The starting design was a 118-residue nanobody, modelled against a mostly helical face of a DUF2203 family protein from Chloroflexota.

Target: MTRYFTLEEAQELVNWLEEIFNGLSKLLKRLDELNDNIEQLENPVISNGLDDVVTQRIESMEQELSQTLTKINEQIQTVHQRGILVKSIQNGLVDFPYIFEDREVYLCWHSGEQEIKYWHEIDTGFPGRKPL

Starting nanobody: QVQLVESGGGLVQPGGSLRLSCVASGFTSDTYSSNWFRQAPGKEREFVAGVTWKGSSKYYADSVKGRFTVSRDDAKNTVYLQMNSLKPEDTGVYYCKRYYEIIGMSLWGQGTQVTVSS

Predicted complex (target, then binder):
């Protein structure tokens, strides 16, 4: 069942969302670093034969990569449990289900915006957002 | 732990069939695309088949068209590769890859061996 927000309720969550997405941004950065480092160590030119140190380093980074993904999933679920829709972590986008003039629309928030100022139709997304 | 696990590989005679499964655990999002790759000994990994998160778009390498079918079962967080009319050239390790749009990143499975020989 969809939870609908008032503008006031959604505005009260902006600081919390910014904190969540700042954390998610750091987790994504670490995820990219781990993936790049693993790819470099698995390169035959760099890894001139498998030794125990290189193997243990790769295994450690693969474990951290899995743990990082788990943390990202947990944070996403925390946002979803409030009825907020995460559209993109990389671009910092969420939508709040909202009723405008007796129709379902989305209030739109982008990470870095100090308040919710925009809405859009369900089918237009971020590019179609309009000022409140 | 977050992982993709392939299963269903084995030894089969030419003309036989196998069904591979790729089960994801520890990370759930329904906005992913999934691809199957294979790698024969001494060769580079090559694309076999893929399916998008919209569910209507499926793609196949020319060498497997008409013989292989990719599908997904989101209730089980599983992607399947049905392989029919298998040939010795289909021999290799089959890997499952998922691209998760919400994080902009791909995950790989460990692979499952498929051997087609008489």
């Amino acid at each position: 069942m969809t939870r609908y927000f008032t503008l006031e309720e959604a505005q009260e969550l902006v600081n919390w969302l910014e904190e969540i997405f700042n954390g998610l941004s750091k987790l994504l950065k670490r995820l990219d670093e781990l993936n790049d480092n693993i790819e470099q160590l698995e390169n035959p030119v760099i890894s001139n034969g498998l030794d125990d140190v290189v193997t243990q380093r790769i295994e450690s980074m693969e474990q951290e990569l899995s743990q990082t993904l788990t943390k990202i999933n947990e944070q996403i679920q925390t946002v979803h449990q409030r009825g907020i829709l995460v559209k993109s972590i990389q671009n910092g986008l969420v939508d709040f289900p909202y009723i405008f003039e007796d129709r379902e629309v989305y209030l739109c928030w982008h990470s870095g915006e100090q308040e919710i100022k925009y809405w859009h139709e369900i089918d237009t997304g971020f590019p179609g957002r309009k000022p409140l | 732990q977050v992982q993709l696990v392939e299963s269903g590989g084995g030894l089969v005679q030419p003309g036989g069939s196998l069904r591979l499964s790729c089960v994801a655990s520890g990370f759930t999002s329904d906005t992913y695309s999934s691809n199957w790759f294979r790698q024969a000994p001494g060769k580079e990994r090559e694309f076999v088949a893929g399916v998008t998160w919209k569910g209507s778009s499926k793609y196949y390498a020319d060498s497997v068209k008409g013989r292989f079918t990719v599908s997904r079962d989101d209730a089980k967080n599983t992607v399947y590769l049905q392989m029919n009319s298998l040939k010795p050239e289909d021999t290799g390790v089959y890997y499952c890859k998922r691209y998760y749009e919400i994080i902009g990143m791909s995950l790989w499975g460990q692979g499952t061996q498929v051997t087609v020989s008489s």

Residues are numbered sequentially along each chain, with no antibody numbering scheme. The binder's framework residues Gln1 and Val2 hydrogen-bonded to target Ser66, and Val2 also lay against Leu69 and Thr70. In CDR1, Phe27 rested on target Asn73. From CDR3, Ile102 reached target Ile76 and Val86, Met105 met Leu31, Asn35 and Leu65, and Leu107 sat on Leu69.

Every structure and binding outcome here was computed, not measured. Each mutant was compared with its parent, the best design up to that point.

With I103V swapped in, the nanobody was predicted to be a weaker binder. Ile103 in CDR3 had only grazed target Leu28, Leu31, Leu69, Ile72 and Ile89, yet the mutant could not be placed with confidence. Isoleucine's exact shape may have suited this hydrophobic patch more than such light contact suggested.

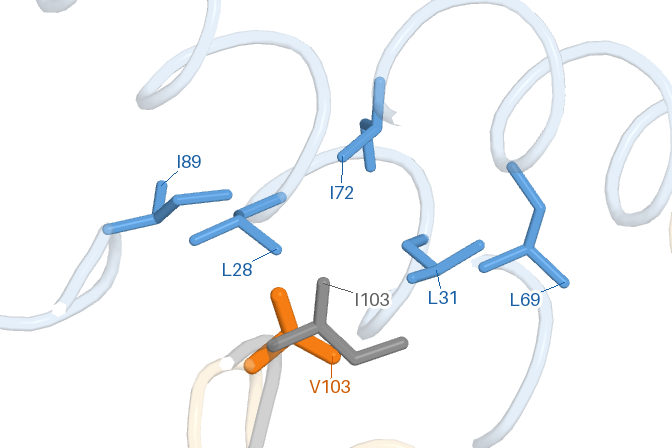
I103V overlaid on the parent's pose near target Leu28, Leu31 and Ile72, with the old side chain gray, the new one orange and target residues blue. Dashes in these pictures mark polar contacts in a single prediction; the discussion ignores those that don't recur across predictions.

In the F27L+I103M mutant, predicted recognition of the target was poorer than in the parent. It replaced both the ring on target Asn73 and the isoleucine beside the hydrophobic patch. No reliable pose emerged, and the loss could not be assigned to either mutation.

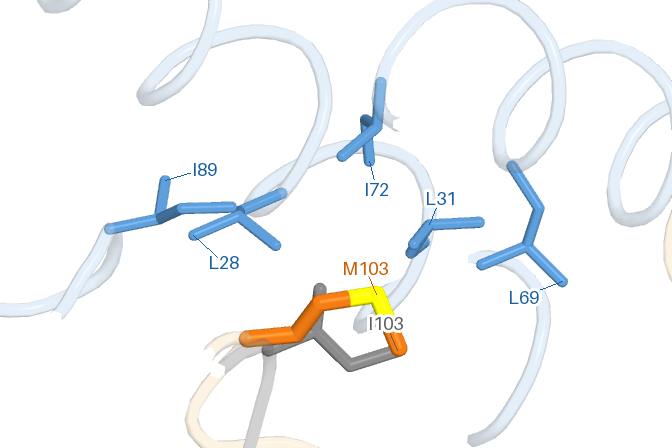
I103M with target Leu28, Leu31, Leu69, Ile72 and Ile89.

In a word, the prediction for M105I was worse. Methionine's long, flexible chain had spanned target Leu31, Asn35 and Leu65. The mutant's placement was uncertain, but a shorter, branched side chain plausibly could not cover that distance.

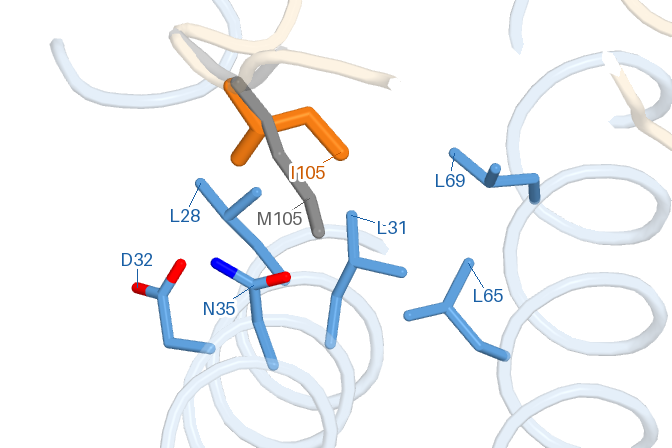
M105I with target Leu31, Asn35 and Leu65.

F27H took predicted binding down relative to the parent. Phe27 had lain against target Asn73, and the histidine mutant found no dependable pose. Histidine kept a ring but added polarity, hinting that a nonpolar surface mattered here.

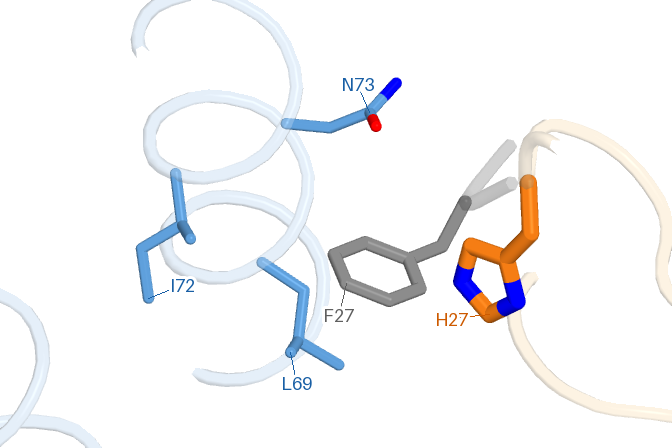
F27H overlaid on the parent's pose near target Leu69, Ile72 and Asn73.

Introducing T28Y+I102Y gave a weaker predicted binder, with no well-defined pose. Thr28 in CDR1 had brushed target Asn73 and Gln77, while Ile102 had nestled against Ile76 and Val86. A bulky tyrosine might have crowded either site.

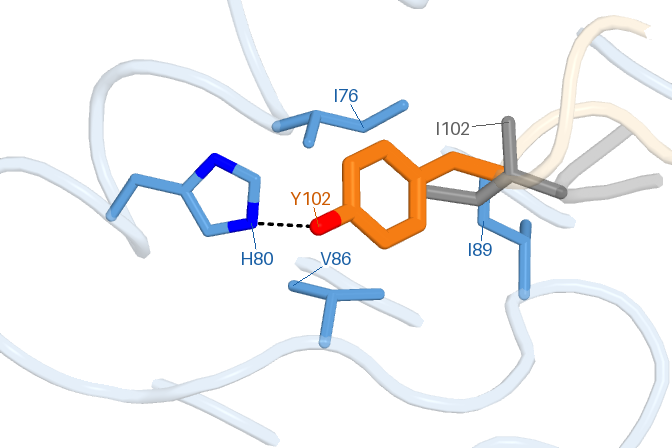
I102Y with target Ile76, His80, Val86 and Ile89.

The I102N mutant was predicted to recognize the target less well, and its pose was unresolved. Asparagine is close to isoleucine in size, so the likely problem was offering a polar amide to the hydrocarbon side chains of target Ile76 and Val86.

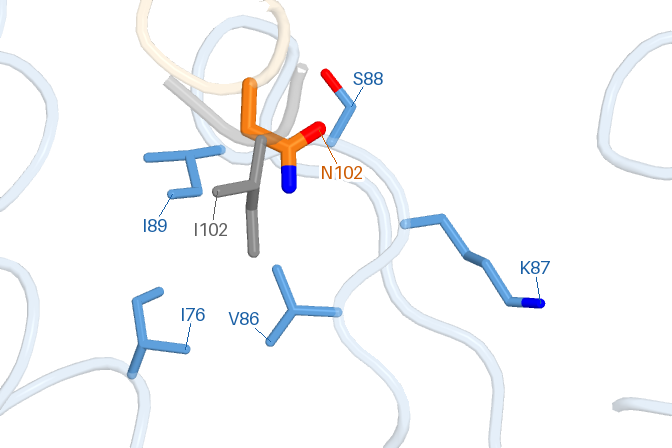
I102N with target Ile76, Val86 and Ile89.

The computed verdict on I103N was worse. An amide replaced the isoleucine that had skimmed the target's leucines and isoleucines, and no convincing complex formed in the model. Those residues offered no side-chain hydrogen bonds to repay the amide for shedding water, which may explain the loss.

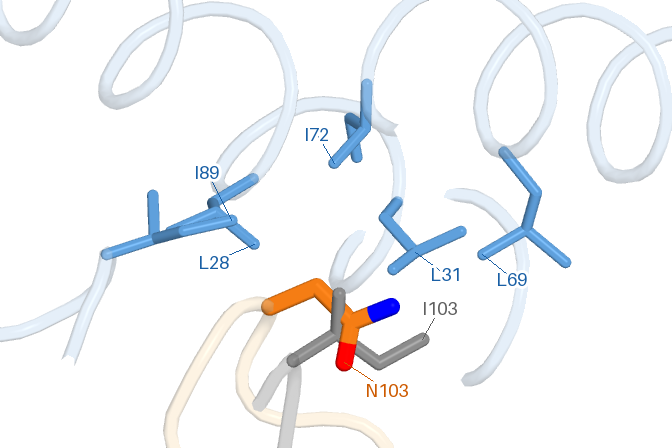
I103N with target Leu28, Leu31, Leu69, Ile72 and Ile89.

I102V left predicted binding about level with the parent. Valine kept isoleucine's contacts with target Ile76 and Val86 and showed a main-chain hydrogen bond to the main chain of Ile89. A slightly smaller branched hydrocarbon apparently sufficed, but with no clear gain, Ile102 stayed.

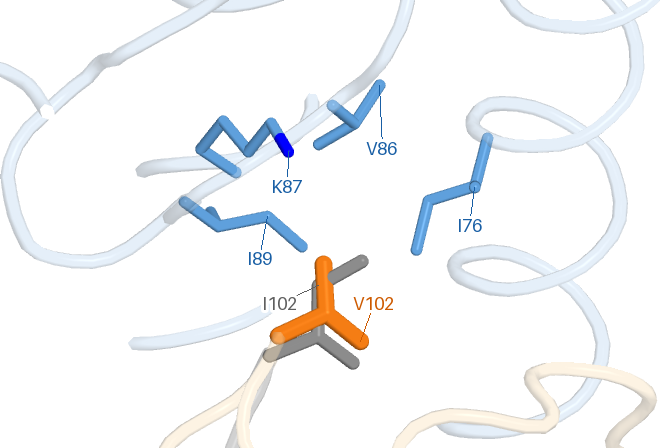
I102V with target Ile76, Val86 and Ile89.

Swapping in T28N+M105L weakened predicted binding and left the pose in doubt. Thr28 had been at the fringe of target Asn73 and Gln77, whereas Met105 had lain firmly against Leu31, Asn35 and Leu65. Leucine's shorter reach was a possible cause, though the asparagine could also have been responsible.

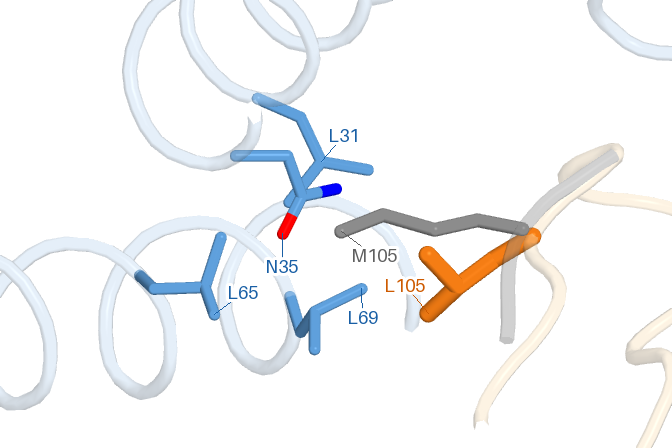
M105L with target Leu31, Asn35 and Leu65.

In the M105V mutant, modelled recognition was poorer than in the parent, with no trustworthy placement. Valine was still hydrophobic but much shorter than the methionine that had bridged target Leu31 and Leu65. As with isoleucine, the result suggested that this position needed length as well as nonpolar character.

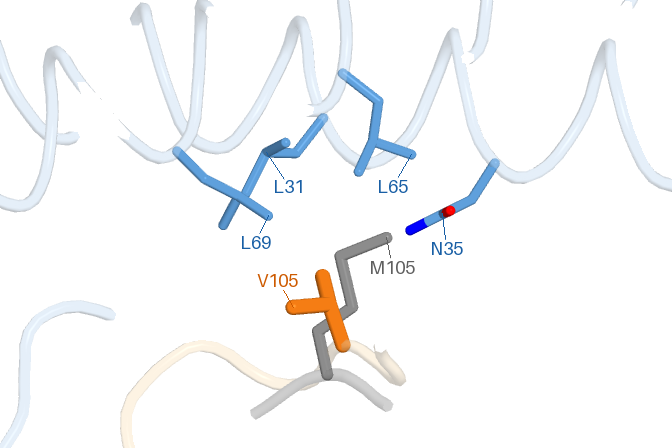
M105V with target Leu31, Asn35, Leu65 and Leu69.

Summed up in a word, the forecast for L107F was worse. Leu107 in CDR3 had sat on target Leu69, and the mutant did not dock convincingly. A broad, rigid ring may have fitted poorly where leucine had met leucine.

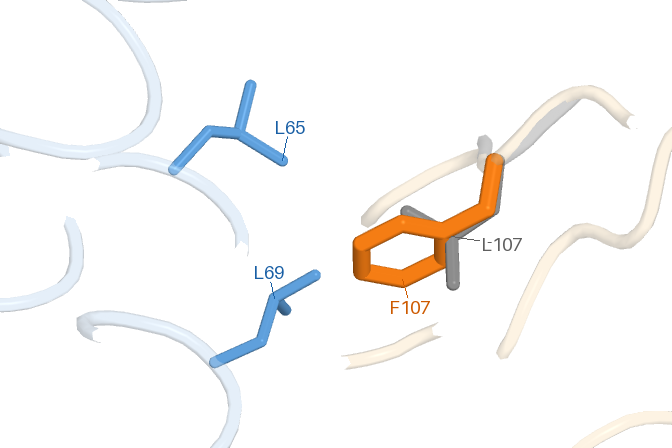
L107F overlaid on the parent's pose near target Leu65 and Leu69.

G26T+S29D sent predicted binding sharply up, and this mutant became the parent. In CDR1, Gly26 had hardly reached target Asn73, but Thr26 hydrogen-bonded to it through the backbone. Neither serine nor aspartate at 29 kept steady contact with the target. Elsewhere, binder Gln3 replaced Val2 against target Leu69, and Met105 gained contact with Asp32. Replacing a flexible glycine may have steadied the loop, but the two mutations were not tested apart, so the credit belonged to the pair.

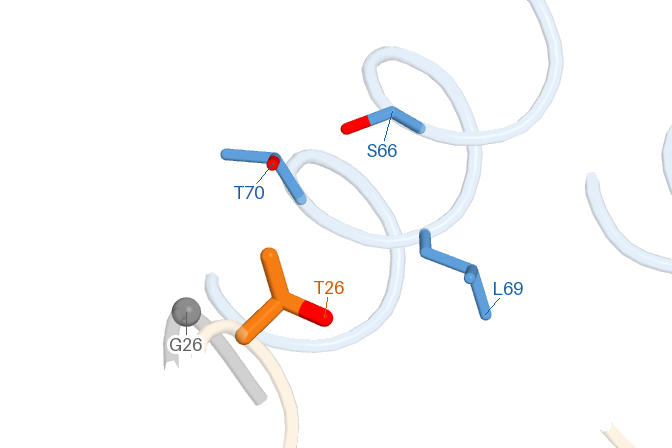
G26T with target Ser66, Leu69 and Thr70.

With F27S+M105K, the nanobody was expected to be a far weaker binder, and it had no credible pose. Serine removed the ring on target Asn73, while lysine put a charge where Met105 had touched Leu31 and Asp32. Lysine might in principle have paired with that aspartate, but any such benefit did not rescue the combination.

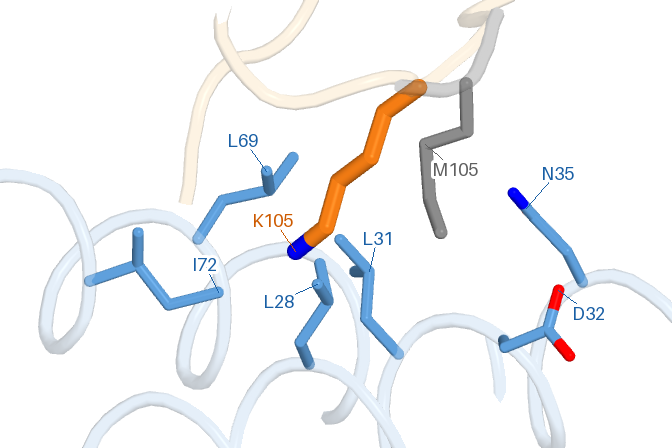
M105K overlaid on the parent's pose near target Leu31, Asp32 and Asn35.

In the F27L+I102P mutant, predicted recognition was far poorer, and the pose was unsettled. Phe27 had rested on target Asn73. In this parent, Ile102 both touched Ile76 and Val86 and shared a main-chain hydrogen bond with Ile89. Proline lacks a backbone NH and restricts loop shape, so it could have disrupted that arrangement, although it was not tested alone.

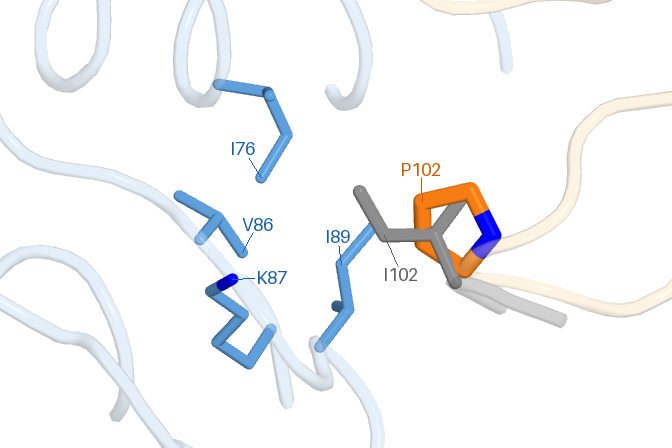
I102P with target Ile76, Val86 and Ile89.

The one-word prediction for T26I was better, and the mutation was carried forward. Thr26 had offered a backbone hydrogen bond to target Asn73, whereas Ile26 pressed against Leu69 and Asn73. The backbone bond to Asn73 now came from binder Phe27, and Gln1 gained one to Ser66. Isoleucine kept threonine's branching while adding hydrocarbon, which probably suited the leucine on this helix.

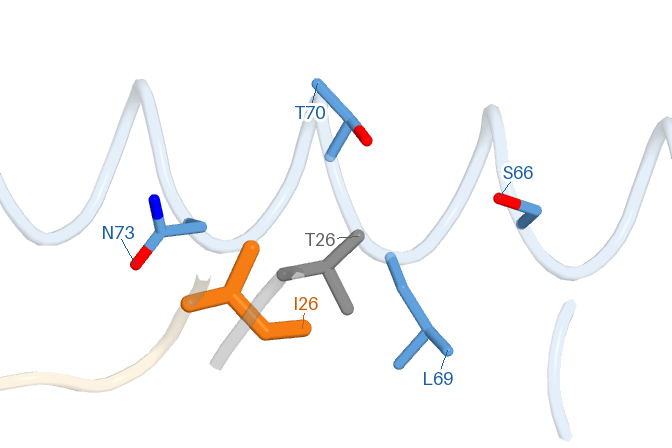
T26I with target Ser66, Leu69, Thr70 and Asn73.

T31S left predicted binding essentially flat, so the parent was kept. Neither threonine nor serine at this CDR1 position made lasting contact with the target, consistent with the lost methyl group mattering little.

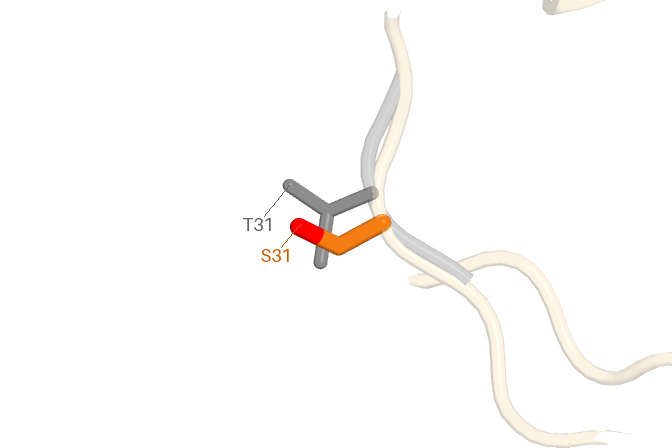
T31S, with no target residue close enough to be drawn.

Swapping in F27L gave a stronger predicted binder, which became the parent. Phe27 had by then covered target Leu69, Ile72, Asn73 and Ile76, with a backbone hydrogen bond to Asn73. Leu27 touched only Leu69 and Asn73. Its neighbor Ile26, however, traded packing on Asn73 for a backbone hydrogen bond to it and gained contact with Ser66 and Thr70. Binder Gln3 lost a hydrogen bond to Ser66, and Ile102 no longer packed against Ile89.

The smaller nonpolar side chain may have let CDR1 settle more comfortably along the helix. The earlier losses with F27L had involved other parents and a second mutation each time, so they had not shown that leucine itself was unsuitable.

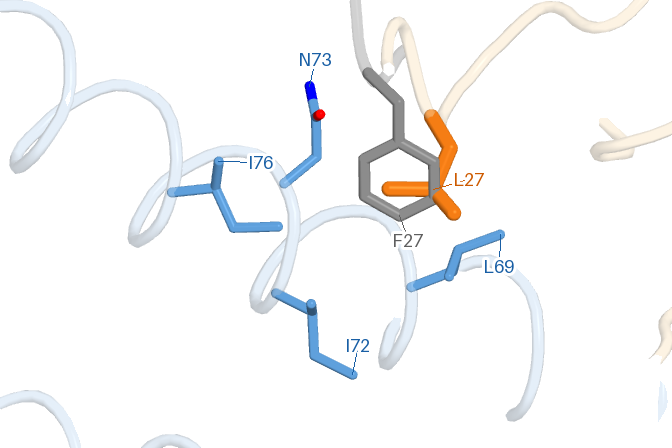
F27L with target Leu69, Ile72, Asn73 and Ile76.

That mutant was the best design overall. It differed from the start by G26I+F27L+S29D and was predicted to bind far better, with a confidently modelled interface.

Final nanobody: QVQLVESGGGLVQPGGSLRLSCVASILTDDTYSSNWFRQAPGKEREFVAGVTWKGSSKYYADSVKGRFTVSRDDAKNTVYLQMNSLKPEDTGVYYCKRYYEIIGMSLWGQGTQVTVSS

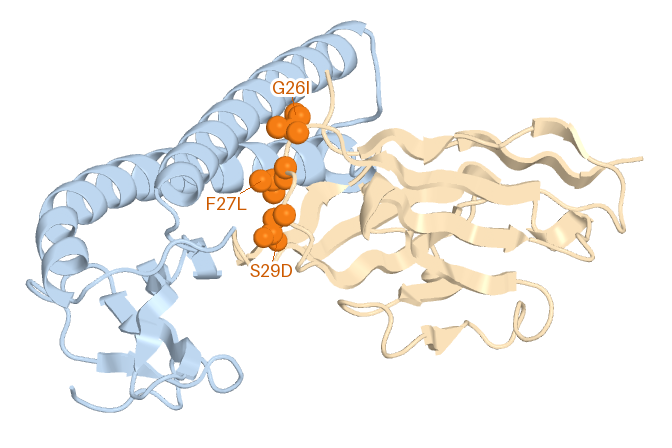
The whole final complex, with the target pale blue, the binder pale orange and side chains that differ from the start as orange spheres.

Along the target helix bearing Ser66, Leu69, Thr70 and Asn73, the predictions favored branched nonpolar side chains in CDR1: isoleucine at binder position 26 and leucine at 27. Leu69 was the hub, also met by binder Gln3 and Leu107. Hydrogen bonds surrounded it, from binder Gln1 to target Ser66, Ile26 to Asn73, Thr28 to Gln77, Ser106 to Asn35 and Gln110 to Glu62.

In CDR3, the predictions favored isoleucine or valine at 102 against target Ile76 and Val86, with its backbone free to pair with Ile89. They also favored isoleucine at 103 against Leu28, the long methionine at 105 across Leu28, Leu31 and Asp32, and leucine at 107. They disfavored polar side chains at 27, 102 and 103, shorter branched ones at 103 and 105, and phenylalanine at 107. Tyrosine or proline at 102 and lysine at 105 were also suspect, though each had appeared only alongside another mutation.